# Side-chain edits in a minibinder for hydrogenase maturation protease

A phenylalanine on a helix of the target, hydrogenase maturation protease, lies where the first and third helices of a 69-residue minibinder meet its surface. Other aromatic and aliphatic side chains share the site with acidic and basic ones.

Target sequence: MLFVLSPLLRSKMGLRKLYVFGNEFLKDDSFALRVAEGLSGVDVVHCRRPDELMDEEGELLILDVIKGTDNIRIIKDIDEIKTRNLVSMHDFDLGFFLSLMKELGSPKKIKIIGIPEKGEEKEICKKVEQIINNI

Starting binder sequence: DEEIKELIRELLKIFRELFKEDGREDIRDIETKVIKALKKKGKEDIADKILEEMFENRKKYREAIKEAQ

Every gain, loss and tie described here is a computed estimate, as is every structure, and none is a measurement.

That phenylalanine, target Phe96, touches binder Phe15 in helix 1 and binder Ile50, Glu53 and Met54 in helix 3. Target Met54, Met89, Phe92, Phe97, Leu100 and Leu104 supply further nonpolar surface, while target Asp51, Asp55, Lys82, Asp93 and Glu103 form salt bridges with the binder. Each trial edits the incumbent, the best design so far, and is compared with it.

## Trial 1: p.Leu7Met/p.Met54Gln

The pair p.Leu7Met/p.Met54Gln comes out far behind the starting design in the prediction. Beforehand, binder Leu7 in helix 1 only grazes target Leu104, and binder Met54 rests on target Phe96. The variant cannot be placed reliably on the target. A polar amide may be a poor substitute for methionine against an aromatic ring, but either edit could be responsible.

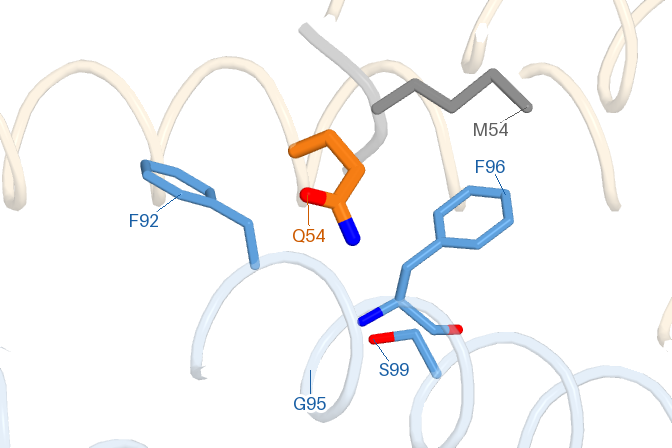
Binder p.Met54Gln is shown near target Phe92, Phe96 and Ser99, with the old side chain gray, the new one orange and target residues blue. Dashes in these pictures mark polar contacts in a single prediction; the text follows the consensus of the predictions, so the two can differ.

## Trial 2: p.Leu7Tyr

With p.Leu7Tyr, the design falls far behind. The original leucine makes only a glancing contact with target Leu104, yet tyrosine leaves no dependable model of the complex. Its ring or its hydroxyl may be hard to accommodate, though so faint a contact does not explain so large a loss.

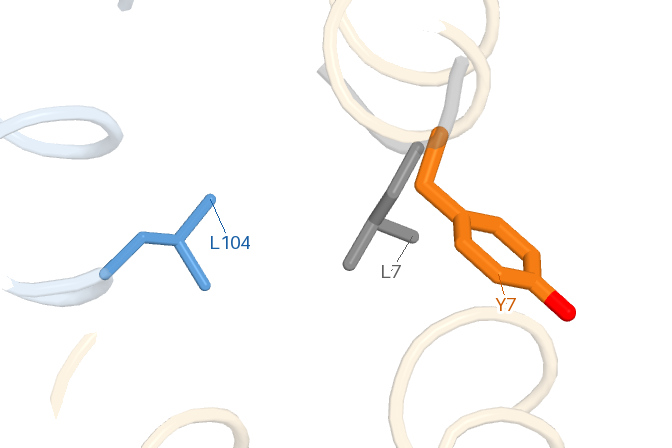
Binder p.Leu7Tyr is shown beside target Leu104.

## Trial 3: p.Leu7Lys

The prediction puts p.Leu7Lys far behind as well. A charged, flexible chain replaces the leucine near target Leu104, and the binder's position becomes uncertain. Charged groups are costly to remove from water, so this position may need to stay nonpolar.

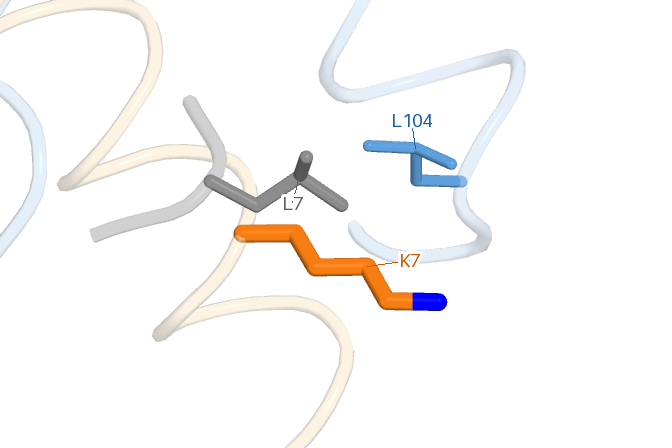
Binder p.Leu7Lys appears with target Leu104.

## Trial 4: p.Arg9Phe/p.Tyr61Trp

Together, p.Arg9Phe/p.Tyr61Trp come out far behind. In the incumbent, Arg9 in helix 1 lies against target Met54, and Tyr61 in helix 3 against target Phe92. No trustworthy contacts are available for the variant. Both new side chains could in principle suit nonpolar partners, so shape may be the obstacle, but their effects cannot be separated.

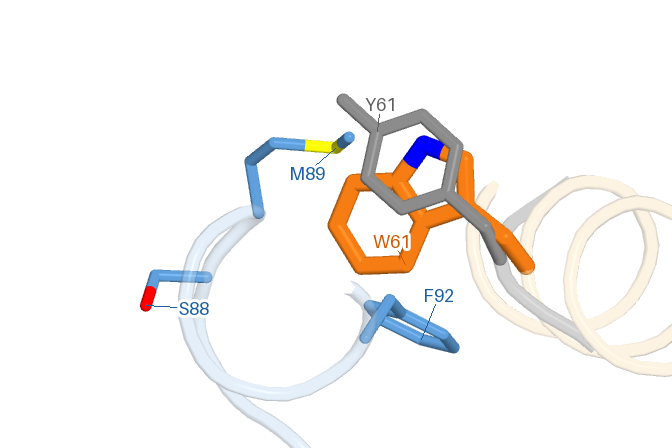
Binder p.Tyr61Trp, overlaid on the earlier design's pose, is shown with target Ser88, Met89 and Phe92.

## Trial 5: p.Phe19Met

The edit p.Phe19Met comes out ahead in the prediction and is carried forward. Binder Phe19, late in helix 1, touches target Met89; methionine keeps that contact and also reaches target Phe92. A flexible chain plausibly settles against both more easily than a rigid ring, and its sulfur is a good partner for aromatic groups.

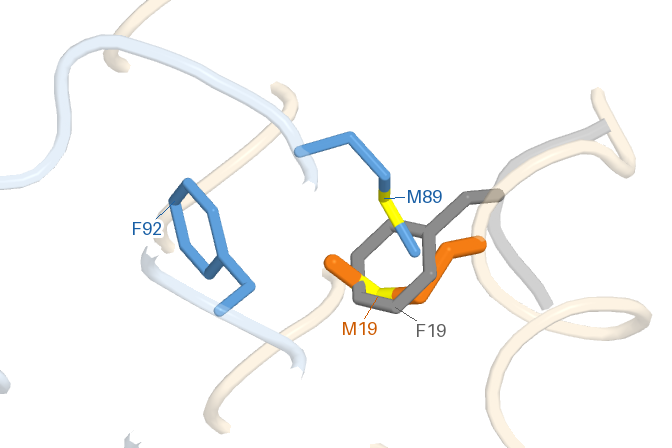
Binder p.Phe19Met is drawn with target Met89 and Phe92.

## Trial 6: p.Ile8Phe

Against the new incumbent, p.Ile8Phe lands far behind. Binder Ile8 in helix 1 contacts target Met54, Phe97 and Leu104. The ring gives up target Leu104 and adds Pro50, Asp51 and Leu100, while binder Glu53 gains packing against target Ser99. However, binder Arg9 loses target Met54, and binder Leu12 loses target Asp51 and Phe97. The larger residue seems to win its contacts by displacing its neighbours.

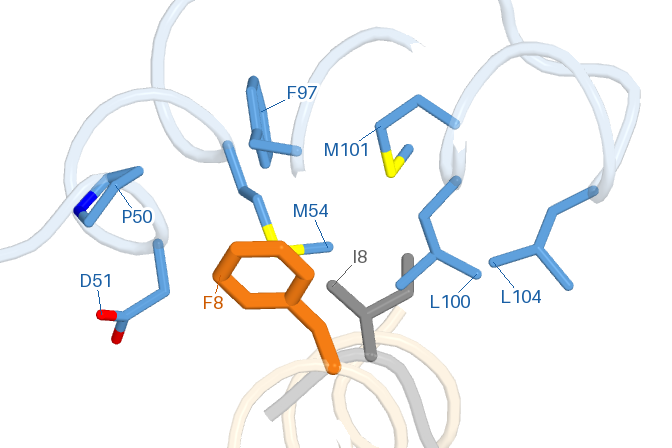
Binder p.Ile8Phe is shown among target Pro50, Asp51, Met54, Phe97, Leu100 and Leu104.

## Trial 7: p.Leu11Phe/p.Lys43Glu

The variant p.Leu11Phe/p.Lys43Glu comes out behind by a wide margin. Binder Leu11 in helix 1 originally meets target Leu100, and binder Lys43, in a loop, leans on target Leu104. After editing, no convincing arrangement emerges. The ring may crowd a space suited to leucine, or glutamate may lack lysine's nonpolar reach; neither possibility is tested alone.

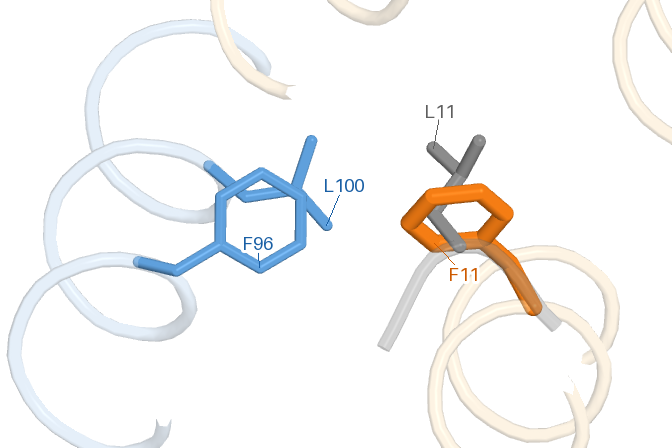
Binder p.Leu11Phe appears beside target Phe96 and Leu100.

## Trial 8: p.Leu7Glu

Introducing p.Leu7Glu leaves the design far behind in the prediction. In this incumbent, Leu7 sits against target Leu104, whereas the glutamate variant has no reliable placement. Since both charges fare badly here, the loss of nonpolar character is a likelier cause than repulsion from any particular residue.

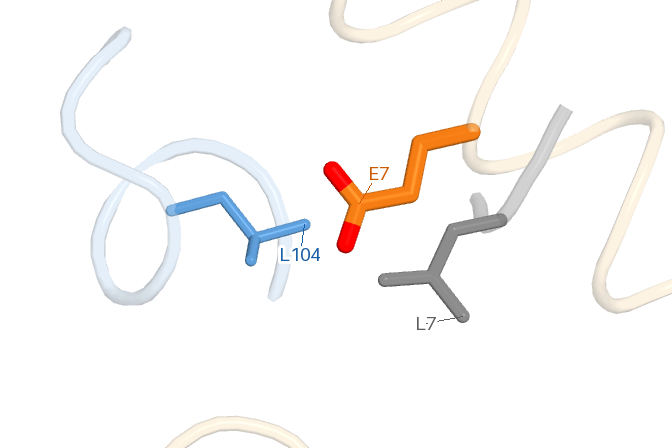
Binder p.Leu7Glu is superimposed on the earlier design's pose beside target Leu104.

## Trial 9: p.Glu53Trp

The edit p.Glu53Trp comes out far behind the incumbent. Binder Glu53 in helix 3 forms a salt bridge with target Lys82 while touching Phe96. Tryptophan spreads over target Phe96, Ser99, Leu100 and Glu103 but cannot keep the bridge.

Elsewhere, binder Ile8 gains target Leu100 and Met101, but binder Ile4 leaves target Leu104, binder Leu12 leaves target Leu100, and binder Arg16 loses its bridge to target Asp93. Broader packing apparently fails to repay the lost charge pairs and the disturbance of helix 1.

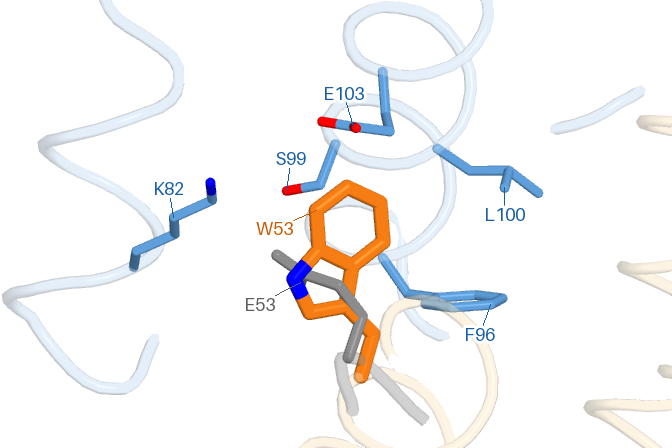
Binder p.Glu53Trp is drawn with target Lys82, Phe96, Ser99, Leu100 and Glu103.

## Trial 10: p.Ile50Arg

For p.Ile50Arg, the predicted result is again far behind. Binder Ile50 in helix 3 covers target Phe96 and Leu100, and with arginine the complex cannot be modelled with confidence. A long, charged side chain is probably ill suited to a patch that offers it a ring and a hydrocarbon chain in exchange for water.

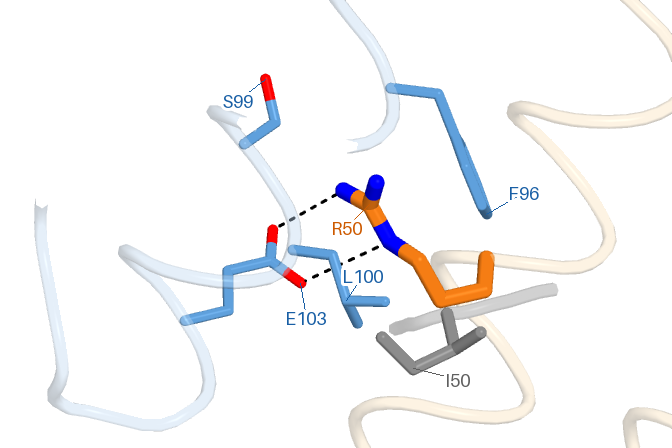
Binder p.Ile50Arg is shown near target Phe96, Ser99, Leu100 and Glu103.

## Trial 11: p.Leu7Phe

The edit p.Leu7Phe comes out about level, and the incumbent keeps its leucine. Either side chain contacts target Leu104. Binder Ile8 trades target Leu104 for Leu100 and binder Glu53 gains packing with target Ser99, while binder Ile4 and Arg9 lose target Leu104 and Met54, respectively. Position 7 can thus hold a ring, which suggests that tyrosine's difficulty is its hydroxyl, although that trial starts from an earlier incumbent.

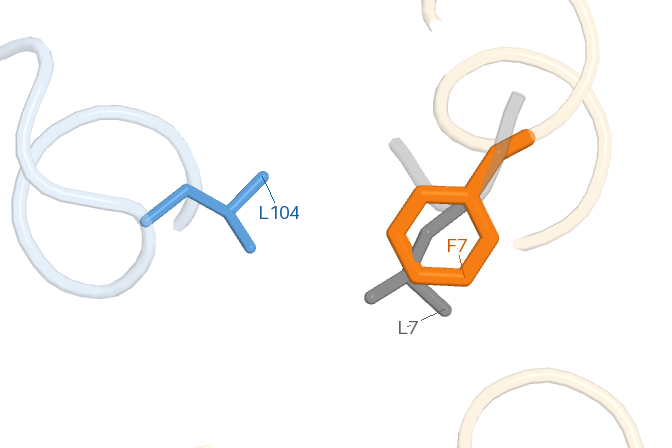
Binder p.Leu7Phe is drawn next to target Leu104.

## Trial 12: p.Lys5Gln/p.Glu53Arg

The prediction places p.Lys5Gln/p.Glu53Arg far behind. In binder helix 1, Gln5 still touches target Met54 but lacks lysine's salt bridge to target Asp55. Binder Arg53 retains target Phe96 and hydrogen-bonds to Ser99, yet puts a positive charge near target Lys82, where glutamate supplies an attraction.

Binder Met19 also loses target Met89, and binder Lys60 loses its hydrogen bond to the backbone of target Lys82, although binder Ile8 gains target Leu100 and Met101. Poorer charge matching is the likely cause, with each edit's share unknown.

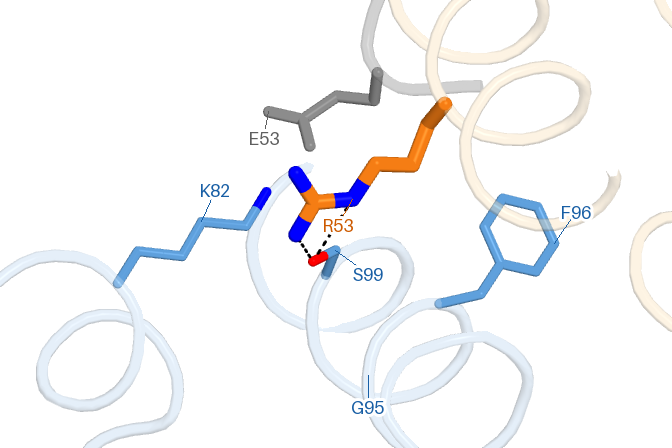
Binder p.Glu53Arg appears with target Lys82, Phe96 and Ser99.

## Trial 13: p.Leu12Met

With p.Leu12Met, the design comes out ahead and becomes the incumbent. Binder Leu12, midway along helix 1, touches target Asp51, Phe97 and Leu100. Methionine preserves these contacts and extends to target Asp93 and Phe96. Its longer, unbranched chain probably follows the aromatic surface more closely while adding little bulk.

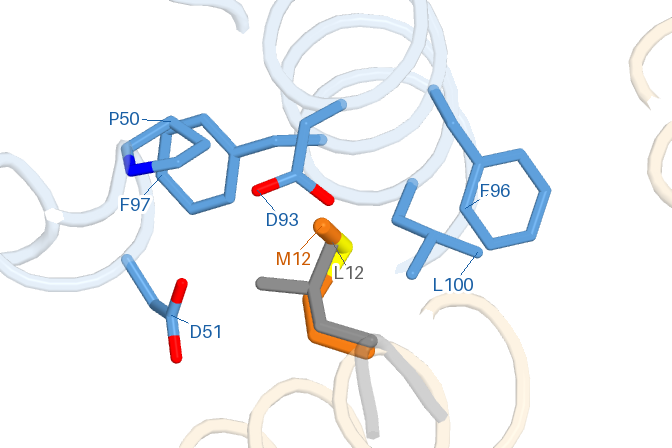
Binder p.Leu12Met is shown among target Asp51, Asp93, Phe96, Phe97 and Leu100.

## Trial 14: p.Leu11Ser/p.Lys60Asp

The combination p.Leu11Ser/p.Lys60Asp falls far behind. In the incumbent, Leu11 contacts target Leu100, while Lys60 in helix 3 touches target Phe92 and hydrogen-bonds to the backbone of target Lys82. The variant's placement is unresolved. Serine offers little nonpolar surface, and aspartate lacks both lysine's length and its hydrogen-bond donor, so either edit could plausibly do harm.

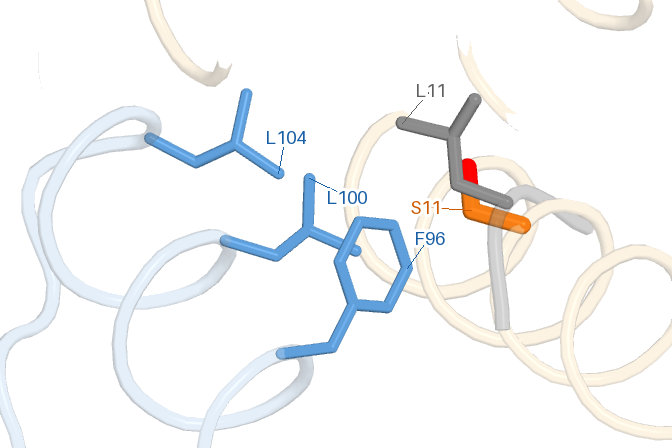
Binder p.Leu11Ser is drawn with target Phe96, Leu100 and Leu104.

## Trial 15: p.Lys20Gly/p.Lys49Arg

The pair p.Lys20Gly/p.Lys49Arg comes out ahead in the prediction, and both edits are retained. Binder position 20 lies in a loop and has no persistent target contact before or after. In helix 3, binder Arg49 keeps lysine's salt bridge to target Glu103, without the accompanying packing. Glycine may ease the turn after helix 1, or arginine may pair better with the carboxylate. The contacts do not explain the gain, and neither edit can be credited alone.

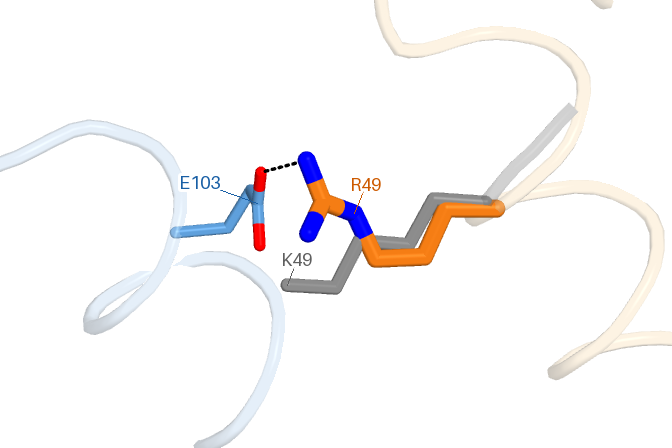
Binder p.Lys49Arg appears beside target Glu103.

## Trial 16: p.Phe15Lys

Compared with this incumbent, p.Phe15Lys comes out far behind. Binder Phe15 in helix 1 nestles against target Phe92 and Phe96, and the lysine variant yields no credible docked structure. The edit presumably breaks up an aromatic cluster and introduces a charge that would be costly to bury.

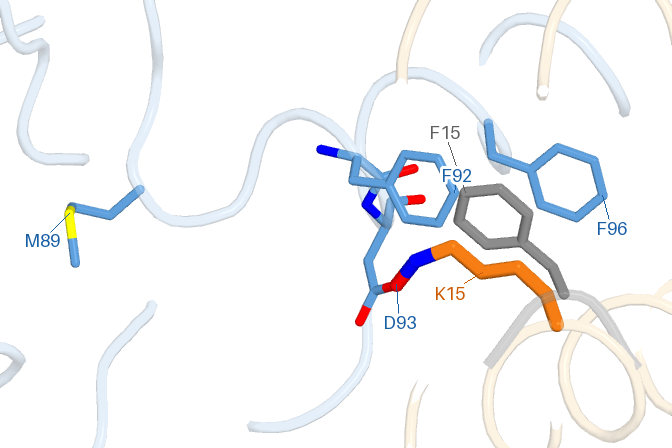
Binder p.Phe15Lys is shown with target Met89, Phe92, Asp93 and Phe96.

## Trial 17: p.Lys43Ile/p.Glu53Ile

The variant p.Lys43Ile/p.Glu53Ile comes out behind in the prediction. In the binder loop, Ile43 loses lysine's contact with target Leu104. Binder Ile53 touches target Phe96 and Glu103 but forfeits glutamate's salt bridge to target Lys82 and hydrogen bond to Ser99.

Binder Phe15 gains target Asp93 and binder Asn57 gains target Phe96, while binder Ile4 and Leu7 leave target Leu104 and binder Met12 leaves target Leu100. Lost polar bonds and thinner cover of these target leucines may both contribute.

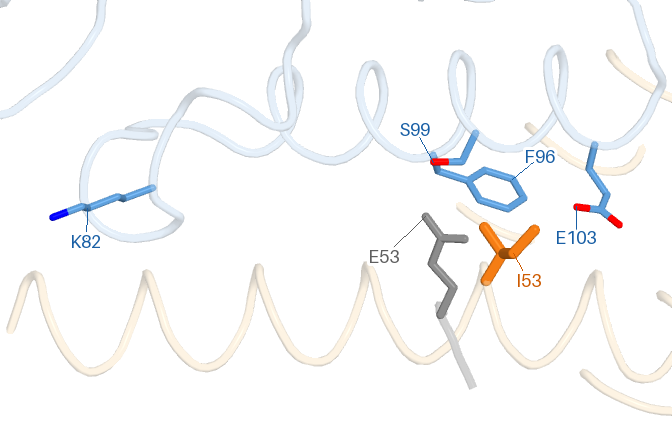
Binder p.Glu53Ile is drawn near target Lys82, Phe96, Ser99 and Glu103.

## The design with p.Leu12Met/p.Phe19Met/p.Lys20Gly/p.Lys49Arg

The best design overall is the incumbent from trial 15, carrying p.Leu12Met/p.Phe19Met/p.Lys20Gly/p.Lys49Arg. It comes out far ahead of the starting design in the prediction, and its interface is modelled with confidence.

Final binder sequence: DEEIKELIRELMKIFRELMGEDGREDIRDIETKVIKALKKKGKEDIADRILEEMFENRKKYREAIKEAQ

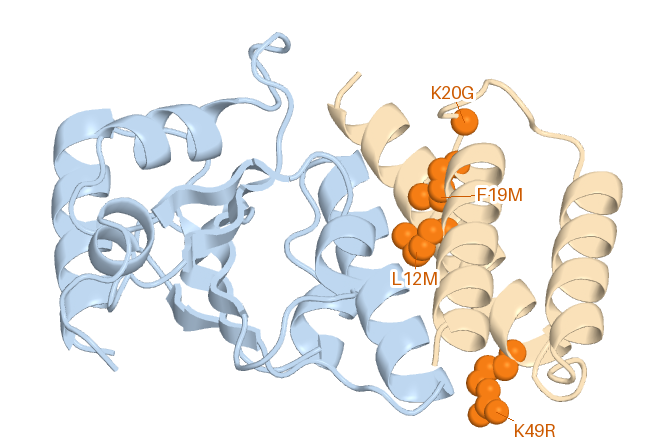
The whole final complex is shown with the target pale blue, the binder pale orange and side chains that differ from the start as orange spheres.

## What this target wants from a binder

The predictions favor a closely fitted nonpolar face, carried mainly by helix 1. On the binder, this means a compact Ile8, Leu11 against target Leu100, an aromatic Phe15 against target Phe92 and Phe96, and flexible methionines at 12 and 19 that extend the reach to those rings. Binder position 7 accepts leucine or phenylalanine. In helix 3, isoleucine is strongly preferred to arginine at 50, while binder Met54 and Tyr61 cover the target's rings, though neither is tested alone.

Around this face, the predictions favor complementary polar groups. Binder Glu53 pairs with target Lys82, and every variant replacing it comes out behind. The favored design also sets binder Lys5 and Arg9 against target Asp55, binder Arg16 against target Asp51, binder Arg49 against target Glu103, and binder Lys60 against the backbone of target Lys82. Binder Gly20 and Arg49 are supported only as a pair.

The predictions disfavor charge or tyrosine at binder position 7, positive charge at 15 or 50, and bulky rings at 8 or 53, where added contacts come with losses elsewhere in the interface.